# Design review: a nanobody against a DUF6950 domain

An arginine stands out on this face of the target, a charged residue among phenylalanine, tyrosine and valine, and the starting binder reaches it with two acids. The target is a DUF6950 domain-containing protein from a marine sediment metagenome; the binder is a nanobody, numbered here sequentially along the chain. Structures and outcomes alike are computed estimates of interface quality, and no experiment stands behind them.

Target sequence: MSSLRIKRLPDWPIRLNEYIVKAQSEQFDLGTHDCCTFAAGAVEAMTGVDPMADFRGKYDGWKSALKALKKIGKGELYDTLKDKFGEPLRGVYAHKGDVVMYEDCCGIYLSRFGMFIGENGIAYVRLRHLEHTFRIPY

Starting nanobody: QVQLQESGGGLVQAGGSLRLSCAGSGRTSDIVSVAWFRQAPGKEREFVSSIIFLIGLLVYRDSVKGRFTIARDNAANAVYLQMNSLKPEDTAVYYCAAKVYEREDYYWGQGTQVTVSS

In silico complex, binder last:
Amino acid sequence: MSSLRIKRLPDWPIRLNEYIVKAQSEQFDLGTHDCCTFAAGAVEAMTGVDPMADFRGKYDGWKSALKALKKIGKGELYDTLKDKFGEPLRGVYAHKGDVVMYEDCCGIYLSRFGMFIGENGIAYVRLRHLEHTFRIPY
Amino acid sequence: QVQLQESGGGLVQAGGSLRLSCAGSGRTSDIVSVAWFRQAPGKEREFVSSIIFLIGLLVYRDSVKGRFTIARDNAANAVYLQMNSLKPEDTAVYYCAAKVYEREDYYWGQGTQVTVSS
Repeated sequence: MSSLRIKRLPDWPIRLNEYIVKAQSEQFDLGTHDCCTFAAGAVEAMTGVDPMADFRGKYDGWKSALKALKKIGKGELYDTLKDKFGEPLRGVYAHKGDVVMYEDCCGIYLSRFGMFIGENGIAYVRLRHLEHTFRIPY
Repeated sequence: QVQLQESGGGLVQAGGSLRLSCAGSGRTSDIVSVAWFRQAPGKEREFVSSIIFLIGLLVYRDSVKGRFTIARDNAANAVYLQMNSLKPEDTAVYYCAAKVYEREDYYWGQGTQVTVSS
């Protein structure tokens, strides 16, 4: 069971699209614009709830990010997402707006791909390569 | 495996218009998005506009919103940047860049010069 009680707002597709436009122009920066803050921002846009509120301001580099996962999360990103969103489905079952995982990063599923914010820019990962999807409830 | 070639640059007076073209060759079916960047002498390369193909998302730098329009022509295998109401500060080398699935890095074109005289 997820520790978050969240549900998509009626106009979530418009809210998600507006968020993606804003996020596309932002520069990678751990703690403010990274794969996790990007995914969390998308969830907040769709639901009104920030799923990483407890992590805000707690990290600004890779060492502090790992410490935050141990102190605030469940040790690993996967287990932290599972605690927040519940048991995942296989990645191939992703719906637009779901939180998806690929190579220890989280992102947001869109039409036919997951979108991930990485150090070298945005990565787009095909559905068949997504490892997990966490359903954001309708 | 993806090659990009820009065209359509040139000299234009302030208030004028130009249309840049980004033609792709090679494995263009793997392209997810195309972006335009520009670089003025002595300045860093900056984002101008982008299009994500399958979701039709268009993004613009604030300073060009309402003046520039990005569009895709699937039949021509090309992306265009229509630039209207040009200003001297738009003077730069314009580059198109493509992203493909599973990669963070862009494939870059060679650039085309745009010069806007006052």

That arginine is the target's R126. In the starting model, the binder's D30 (CDR1) and E102 (CDR3) both formed salt bridges with it. Beside it, V32, I52 and Y101 of the binder covered the target's F113 and Y124. The rest of CDR2 ran from the target's L110, S111 and R112 across to its helix residues I20, V21 and Q24. Each round below tested one or more swaps on the parent sequence, meaning the best design so far.

## Round 1: I55→F

Entry note: the I55→F variant was predicted to bind the target far less tightly than the parent sequence. I55, in CDR2, had packed against the target's L110, S111 and F113. With phenylalanine there, the model gave no trustworthy placement to compare. The larger ring may not have fitted a space that isoleucine filled. The parent stayed as it was.

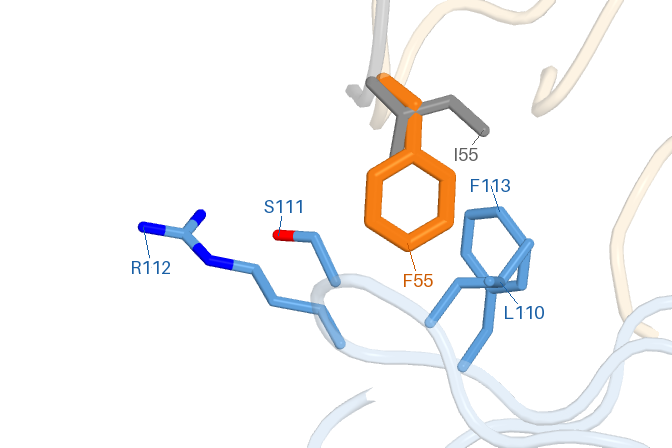
I55→F laid onto the earlier design's pose, near the target's L110, S111, R112 and F113; old side chain gray, new one orange, target residues blue. Throughout, dashed lines are the polar contacts of just the one model drawn; the discussion ignores those that don't recur across predictions.

## Round 2: I52→R with D105→S

For I52→R and D105→S together, predicted binding was far lower. I52 (CDR2) had rested on the target's F113 and Y124, while D105 (CDR3) only grazed its N120. Neither new residue could be placed reliably. A charged arginine facing two aromatic residues is the likelier problem, but the pair was never separated. The parent was kept.

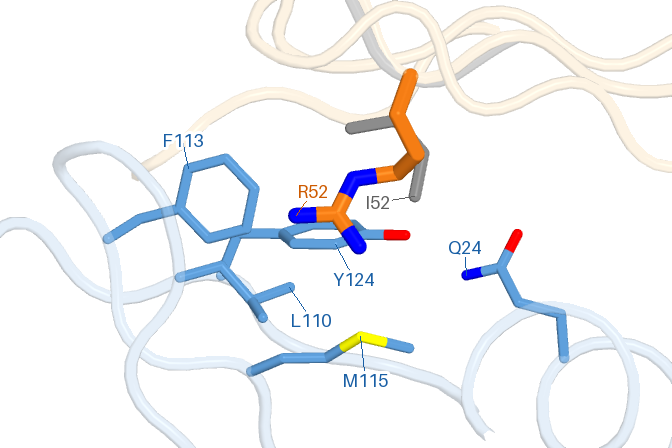
I52→R laid onto the earlier design's pose, with the target's Q24, L110, F113, M115 and Y124.

## Round 3: S33→R

The S33→R variant should bind the target less tightly than the parent sequence, by the model's estimate. S33, in CDR1, made only slight contact with the target's Y124, so little was there to lose. The predicted position of R33 was too uncertain to interpret; a long, charged side chain may simply have been hard to accommodate. The swap was not carried forward.

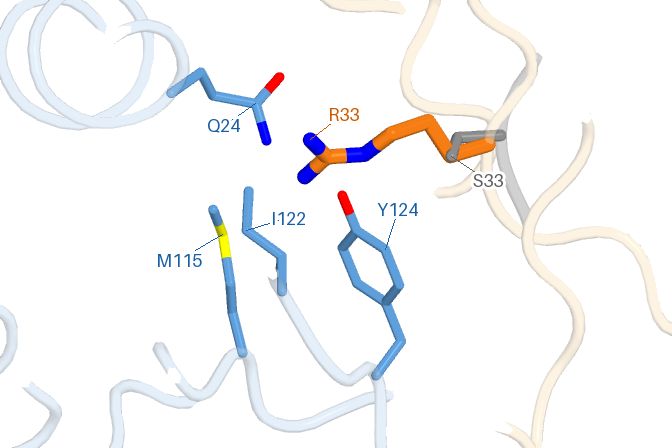
S33→R laid onto the earlier design's pose, with the target's Q24, M115, I122 and Y124.

## Round 4: L54→D with I55→V

Comment attached to L54→D plus I55→V: the pair seems to help binding, in the model's prediction. L54 (CDR2) had lain against the target's R112; D54 kept that contact and added a salt bridge, a natural match of opposite charges. V55, smaller than isoleucine, kept only a light touch on the target's S111. E102 of the binder also lost its hydrogen bond to the target's H129. The new charge pair probably contributed, though the swaps were tested only together. Both entered the parent sequence.

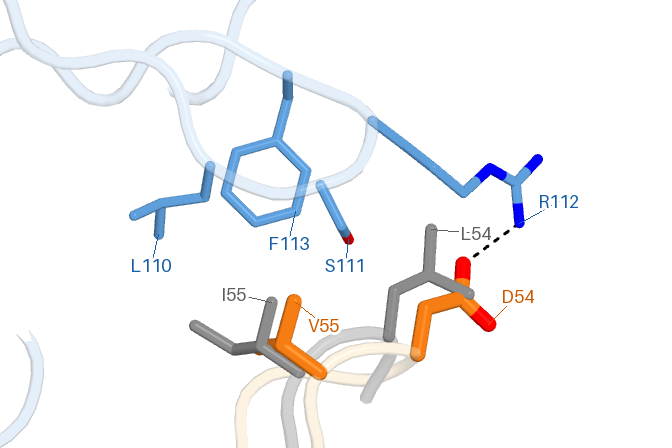
L54→D and I55→V beside the target's L110, S111, R112 and F113.

## Round 5: Y101→R

Against the parent sequence, Y101→R was predicted to leave a much poorer binder. Y101, in CDR3, had covered the target's F113, Y124 and R126. No dependable pose emerged for R101. Arginine gives up the aromatic ring and brings a positive charge towards the target's own R126, which plausibly explains the drop. The parent kept its tyrosine.

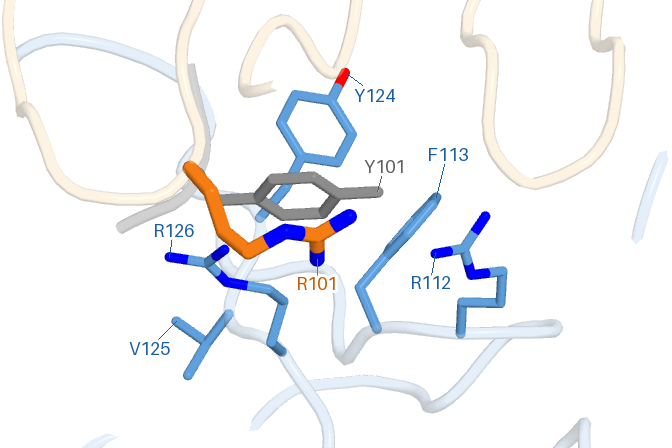
Y101→R laid onto the earlier design's pose, with the target's R112, F113, Y124, V125 and R126.

## Round 6: D30→K

Following D30→K, the complex with the target was predicted to be about equally stable. In the current parent, D30 (CDR1) had only a marginal contact with the target's R126, and K30 put a like charge near it. That would normally be unfavorable. Perhaps it mattered little because E102 of the binder already engaged this arginine. The swap was not adopted.

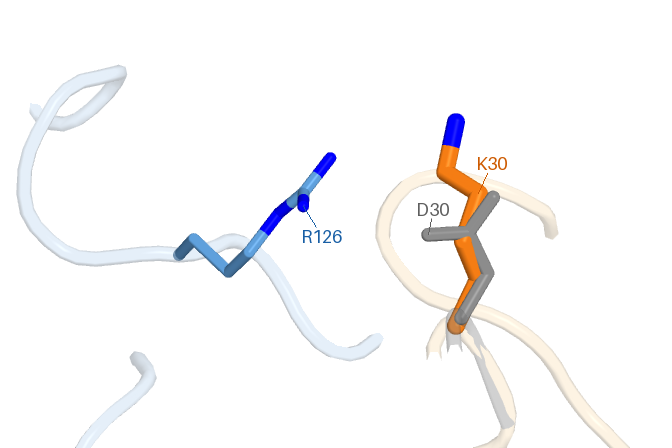
D30→K near the target's R126.

## Round 7: V32→Y with V55→T and L57→I

Entry note: the variant carrying V32→Y, V55→T and L57→I was predicted to bind far less tightly than the parent sequence. V32 (CDR1) had packed on the target's F113 and Y124, and L57 (CDR2) on its N17, I20 and V21; V55 (CDR2) brushed S111. None of the three replacements had a reliable position. The contacts cannot say which swap did the damage. All three were dropped.

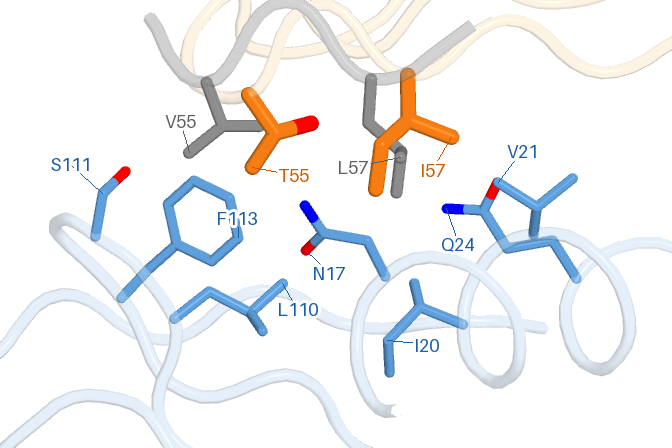
V55→T and L57→I, with the target's N17, I20, V21, Q24, L110, S111 and F113.

## Round 8: Y101→F

For Y101→F, predicted binding held steady. F101 kept the tyrosine's contacts with the target's F113, Y124 and R126. The swap removes only a hydroxyl, so the ring itself appears to do most of the work at this CDR3 position. With no gain, the parent retained Y101.

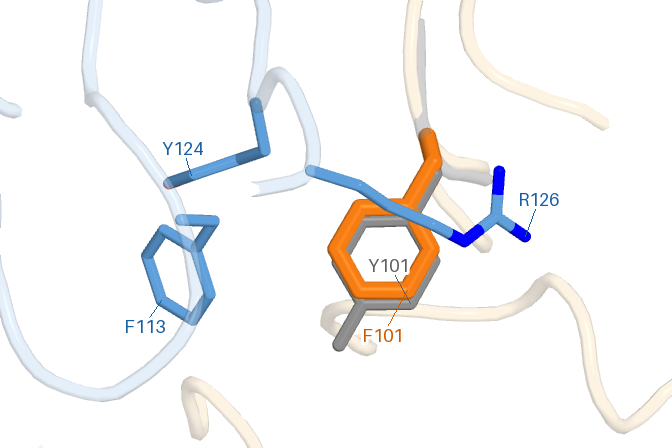
Y101→F against the target's F113, Y124 and R126.

## Round 9: S33→P with L57→I and L58→I

The variant with S33→P, L57→I and L58→I should bind the target more tightly than the parent sequence, according to the prediction. P33 (CDR1) packed on the target's Y124, which S33 had barely met. In CDR2, I57 kept I20 but gave up N17 and V21, while I58 remained at the edge of V21. Elsewhere, V55 gained packing on the target's F113 and K99 lost its packing on Y124. The nonpolar proline against an aromatic ring may have helped, but no single swap can claim the result. All three were carried forward.

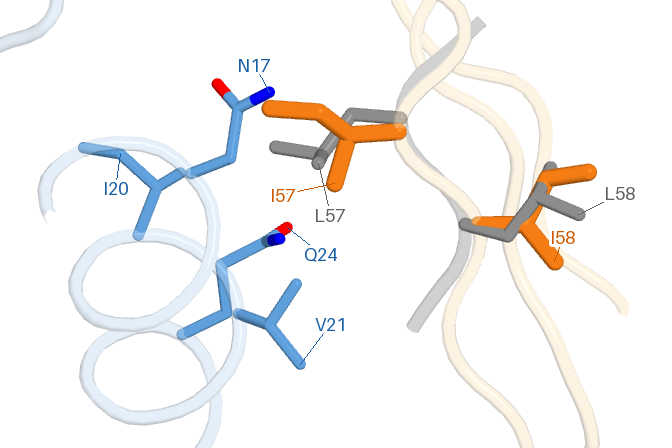
L57→I and L58→I near the target's N17, I20, V21 and Q24.

## Round 10: V59→F

Comment attached to V59→F: it seems to hurt binding badly, as modelled. V59, late in CDR2, had packed on the target's V21, and F59 did the same. The listed contacts therefore do not explain the fall; the extra bulk of phenylalanine may have carried a cost they do not show. V59 stayed.

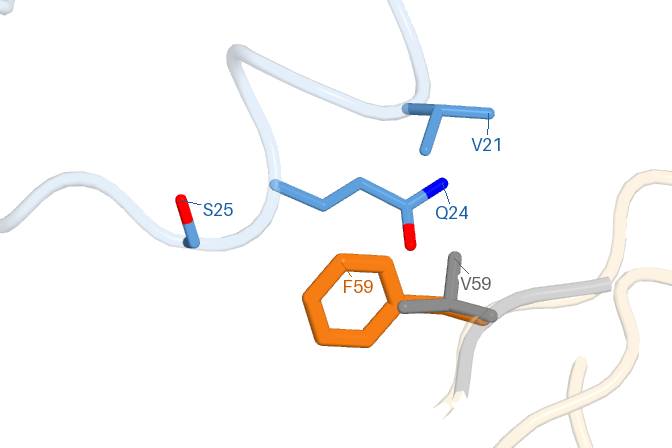
V59→F near the target's V21, Q24 and S25.

## Round 11: V32→A

Against the parent sequence, V32→A was predicted to leave a far poorer binder. V32 (CDR1) had touched both F113 and Y124 of the target; A32 kept only Y124. Alanine is smaller, and the lost cover over F113 is a reasonable explanation. This swap was made alone, so the cost belongs to position 32. The parent kept valine.

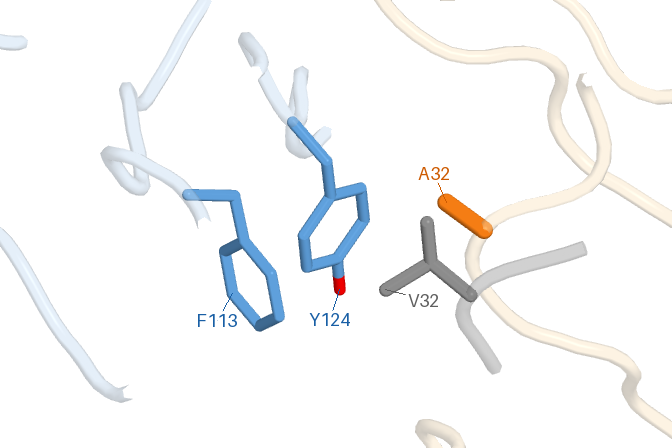
V32→A near the target's F113 and Y124.

## Round 12: F53→L

Following F53→L, the complex with the target was predicted to be more stable. F53, in CDR2, had barely met the target's F113, and L53 held no steady target contact at all. V55 also lost its packing on F113. The contacts do not account for the gain. L53 joined the parent sequence.

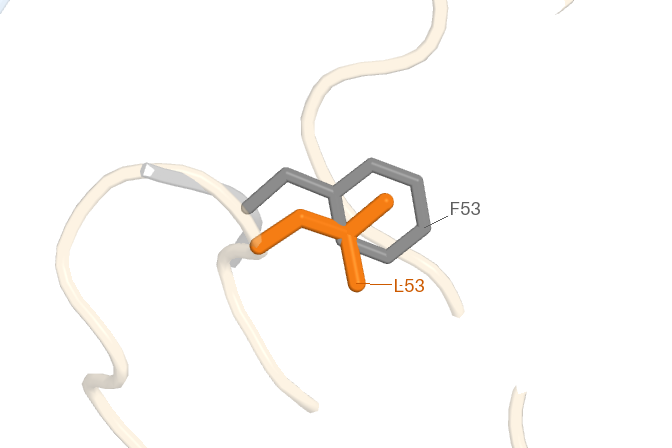
F53→L, with no target residue close enough to be drawn.

## Round 13: V32→W with R103→Y

Entry note: the V32→W and R103→Y variant was predicted to bind the target far less tightly than the parent sequence. V32 had again covered the target's F113 and Y124, while R103 (CDR3) only skimmed I122 and A123. Neither newcomer had a pose worth interpreting. Tryptophan's size may have been too much for the valine site, but R103→Y came with it. Neither was retained.

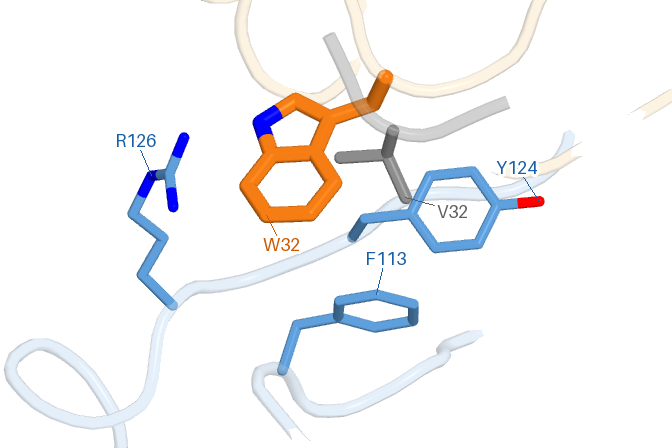
V32→W near the target's F113, Y124 and R126.

## Round 14: V55→L with I57→M and E104→T

For V55→L, I57→M and E104→T together, predicted binding was higher. In CDR2, L55 packed on the target's L110, where V55 had only brushed S111, and M57 kept N17 and I20 while adding V21. In CDR3, E104 had hydrogen-bonded to the target's N120; T104 gave that up but packed on N120 and A123. The added nonpolar contact in CDR2 may have outweighed the lost hydrogen bond, though the swaps were not separated. All three entered the parent.

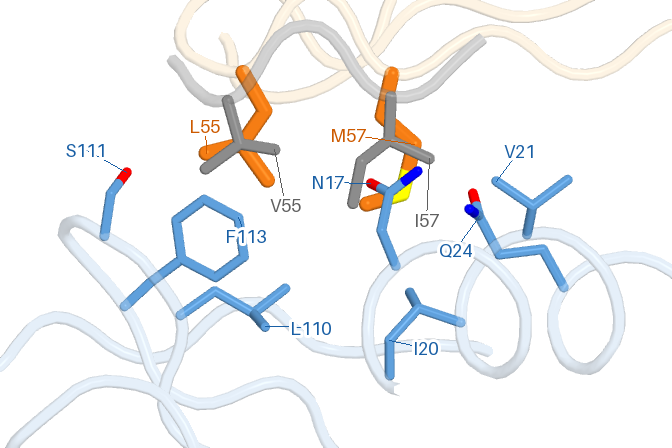
V55→L and I57→M with the target's N17, I20, V21, Q24, L110, S111 and F113.

## Round 15: L55→F

The L55→F variant should bind the target less tightly than the parent sequence, the model predicted. L55 had packed on the target's L110; F55 reached L110, S111 and F113. More contact accompanied a worse result, so the contacts offer no explanation. The ring's bulk may have cost more than it returned. Leucine stayed.

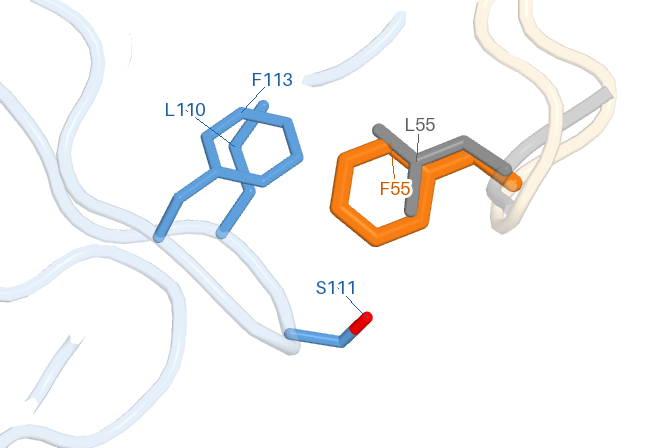
L55→F with the target's L110, S111 and F113.

## Round 16: D54→P

Comment attached to D54→P: it seems to hurt binding severely, on the model's estimate. D54 (CDR2) had held a salt bridge with the target's R112. P54 could not be placed with confidence, but proline has no charge with which to replace that bridge, a likely part of the loss. The parent kept D54.

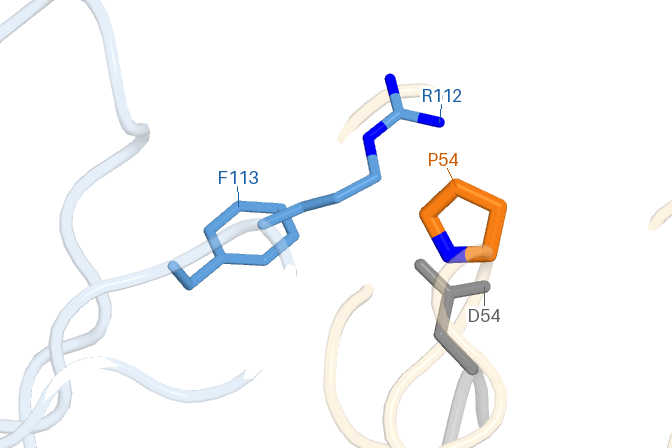
D54→P near the target's R112 and F113.

## Round 17: V32→L with L55→N and E102→D

Against the parent sequence, V32→L, L55→N and E102→D together were predicted to leave a much poorer binder. V32 had covered the target's F113 and Y124, and L55 its L110. E102 (CDR3) shared a backbone-to-backbone hydrogen bond with Y124, packed on V125 and H129, and used its side chain to bond R126's backbone and form a salt bridge with that arginine. None of the replacements settled into a credible pose. Aspartate keeps the charge but is shorter, which may have weakened the hold on R126; the blame remains shared. None was adopted.

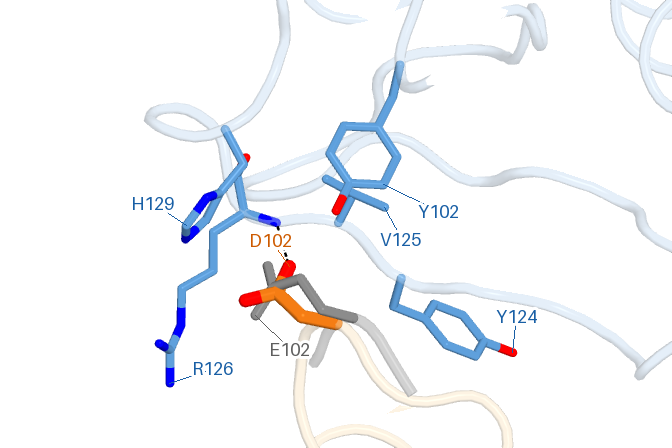
E102→D with the target's Y102, Y124, V125, R126 and H129.

## The best design

The best design was the parent sequence set in round 14. It differs from the start by S33→P, F53→L, L54→D, I55→L, L57→M, L58→I and E104→T, and was predicted to bind far better than the start.

Final nanobody: QVQLQESGGGLVQAGGSLRLSCAGSGRTSDIVPVAWFRQAPGKEREFVSSIILDLGMIVYRDSVKGRFTIARDNAANAVYLQMNSLKPEDTAVYYCAAKVYERTDYYWGQGTQVTVSS

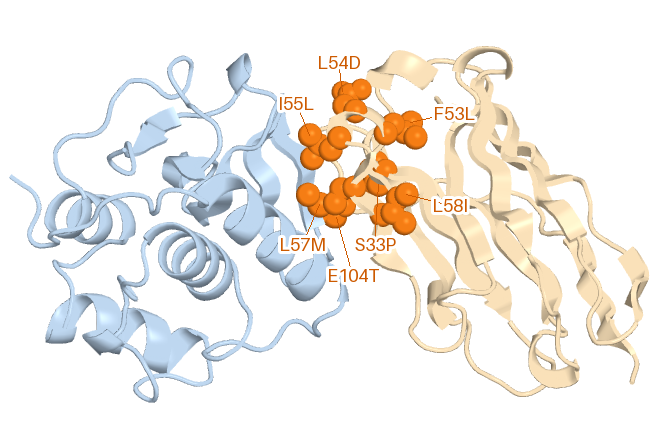
The whole final complex, target pale blue and binder pale orange, with side chains that differ from the start shown as orange spheres.

## What this target wants from a binder

The predictions favor a nonpolar and aromatic patch over the target's F113 and Y124. At position 32, keep valine: alanine alone was costly, and tyrosine, tryptophan and leucine each appeared only in losing combinations. Position 101 needs an aromatic ring; tyrosine and phenylalanine scored alike, while arginine failed. I52 also belongs to this patch, and its one replacement, arginine, lost in company with another swap.

Charge should answer the target's arginines. An acid at 54 suits R112: it arrived in a winning pair, and replacing it with proline alone was damaging. E102 is the main partner for R126 and is best left alone, though its shorter substitute was tested only alongside others. D30 looks less critical, since lysine was tolerated there.

Along the rest of CDR2, favor nonpolar side chains of moderate size. Leucine at 55 did well in a group, whereas phenylalanine lost in both backgrounds where it was tried alone. Methionine at 57 arrived in a winning group, and valine at 59 should not become phenylalanine. Leucine at 53 helped for reasons the contacts do not show.

At 33, proline came in with a winning group, while arginine alone was unfavorable. Above all, avoid positive charge against the aromatic patch and extra bulk at 55 and 59.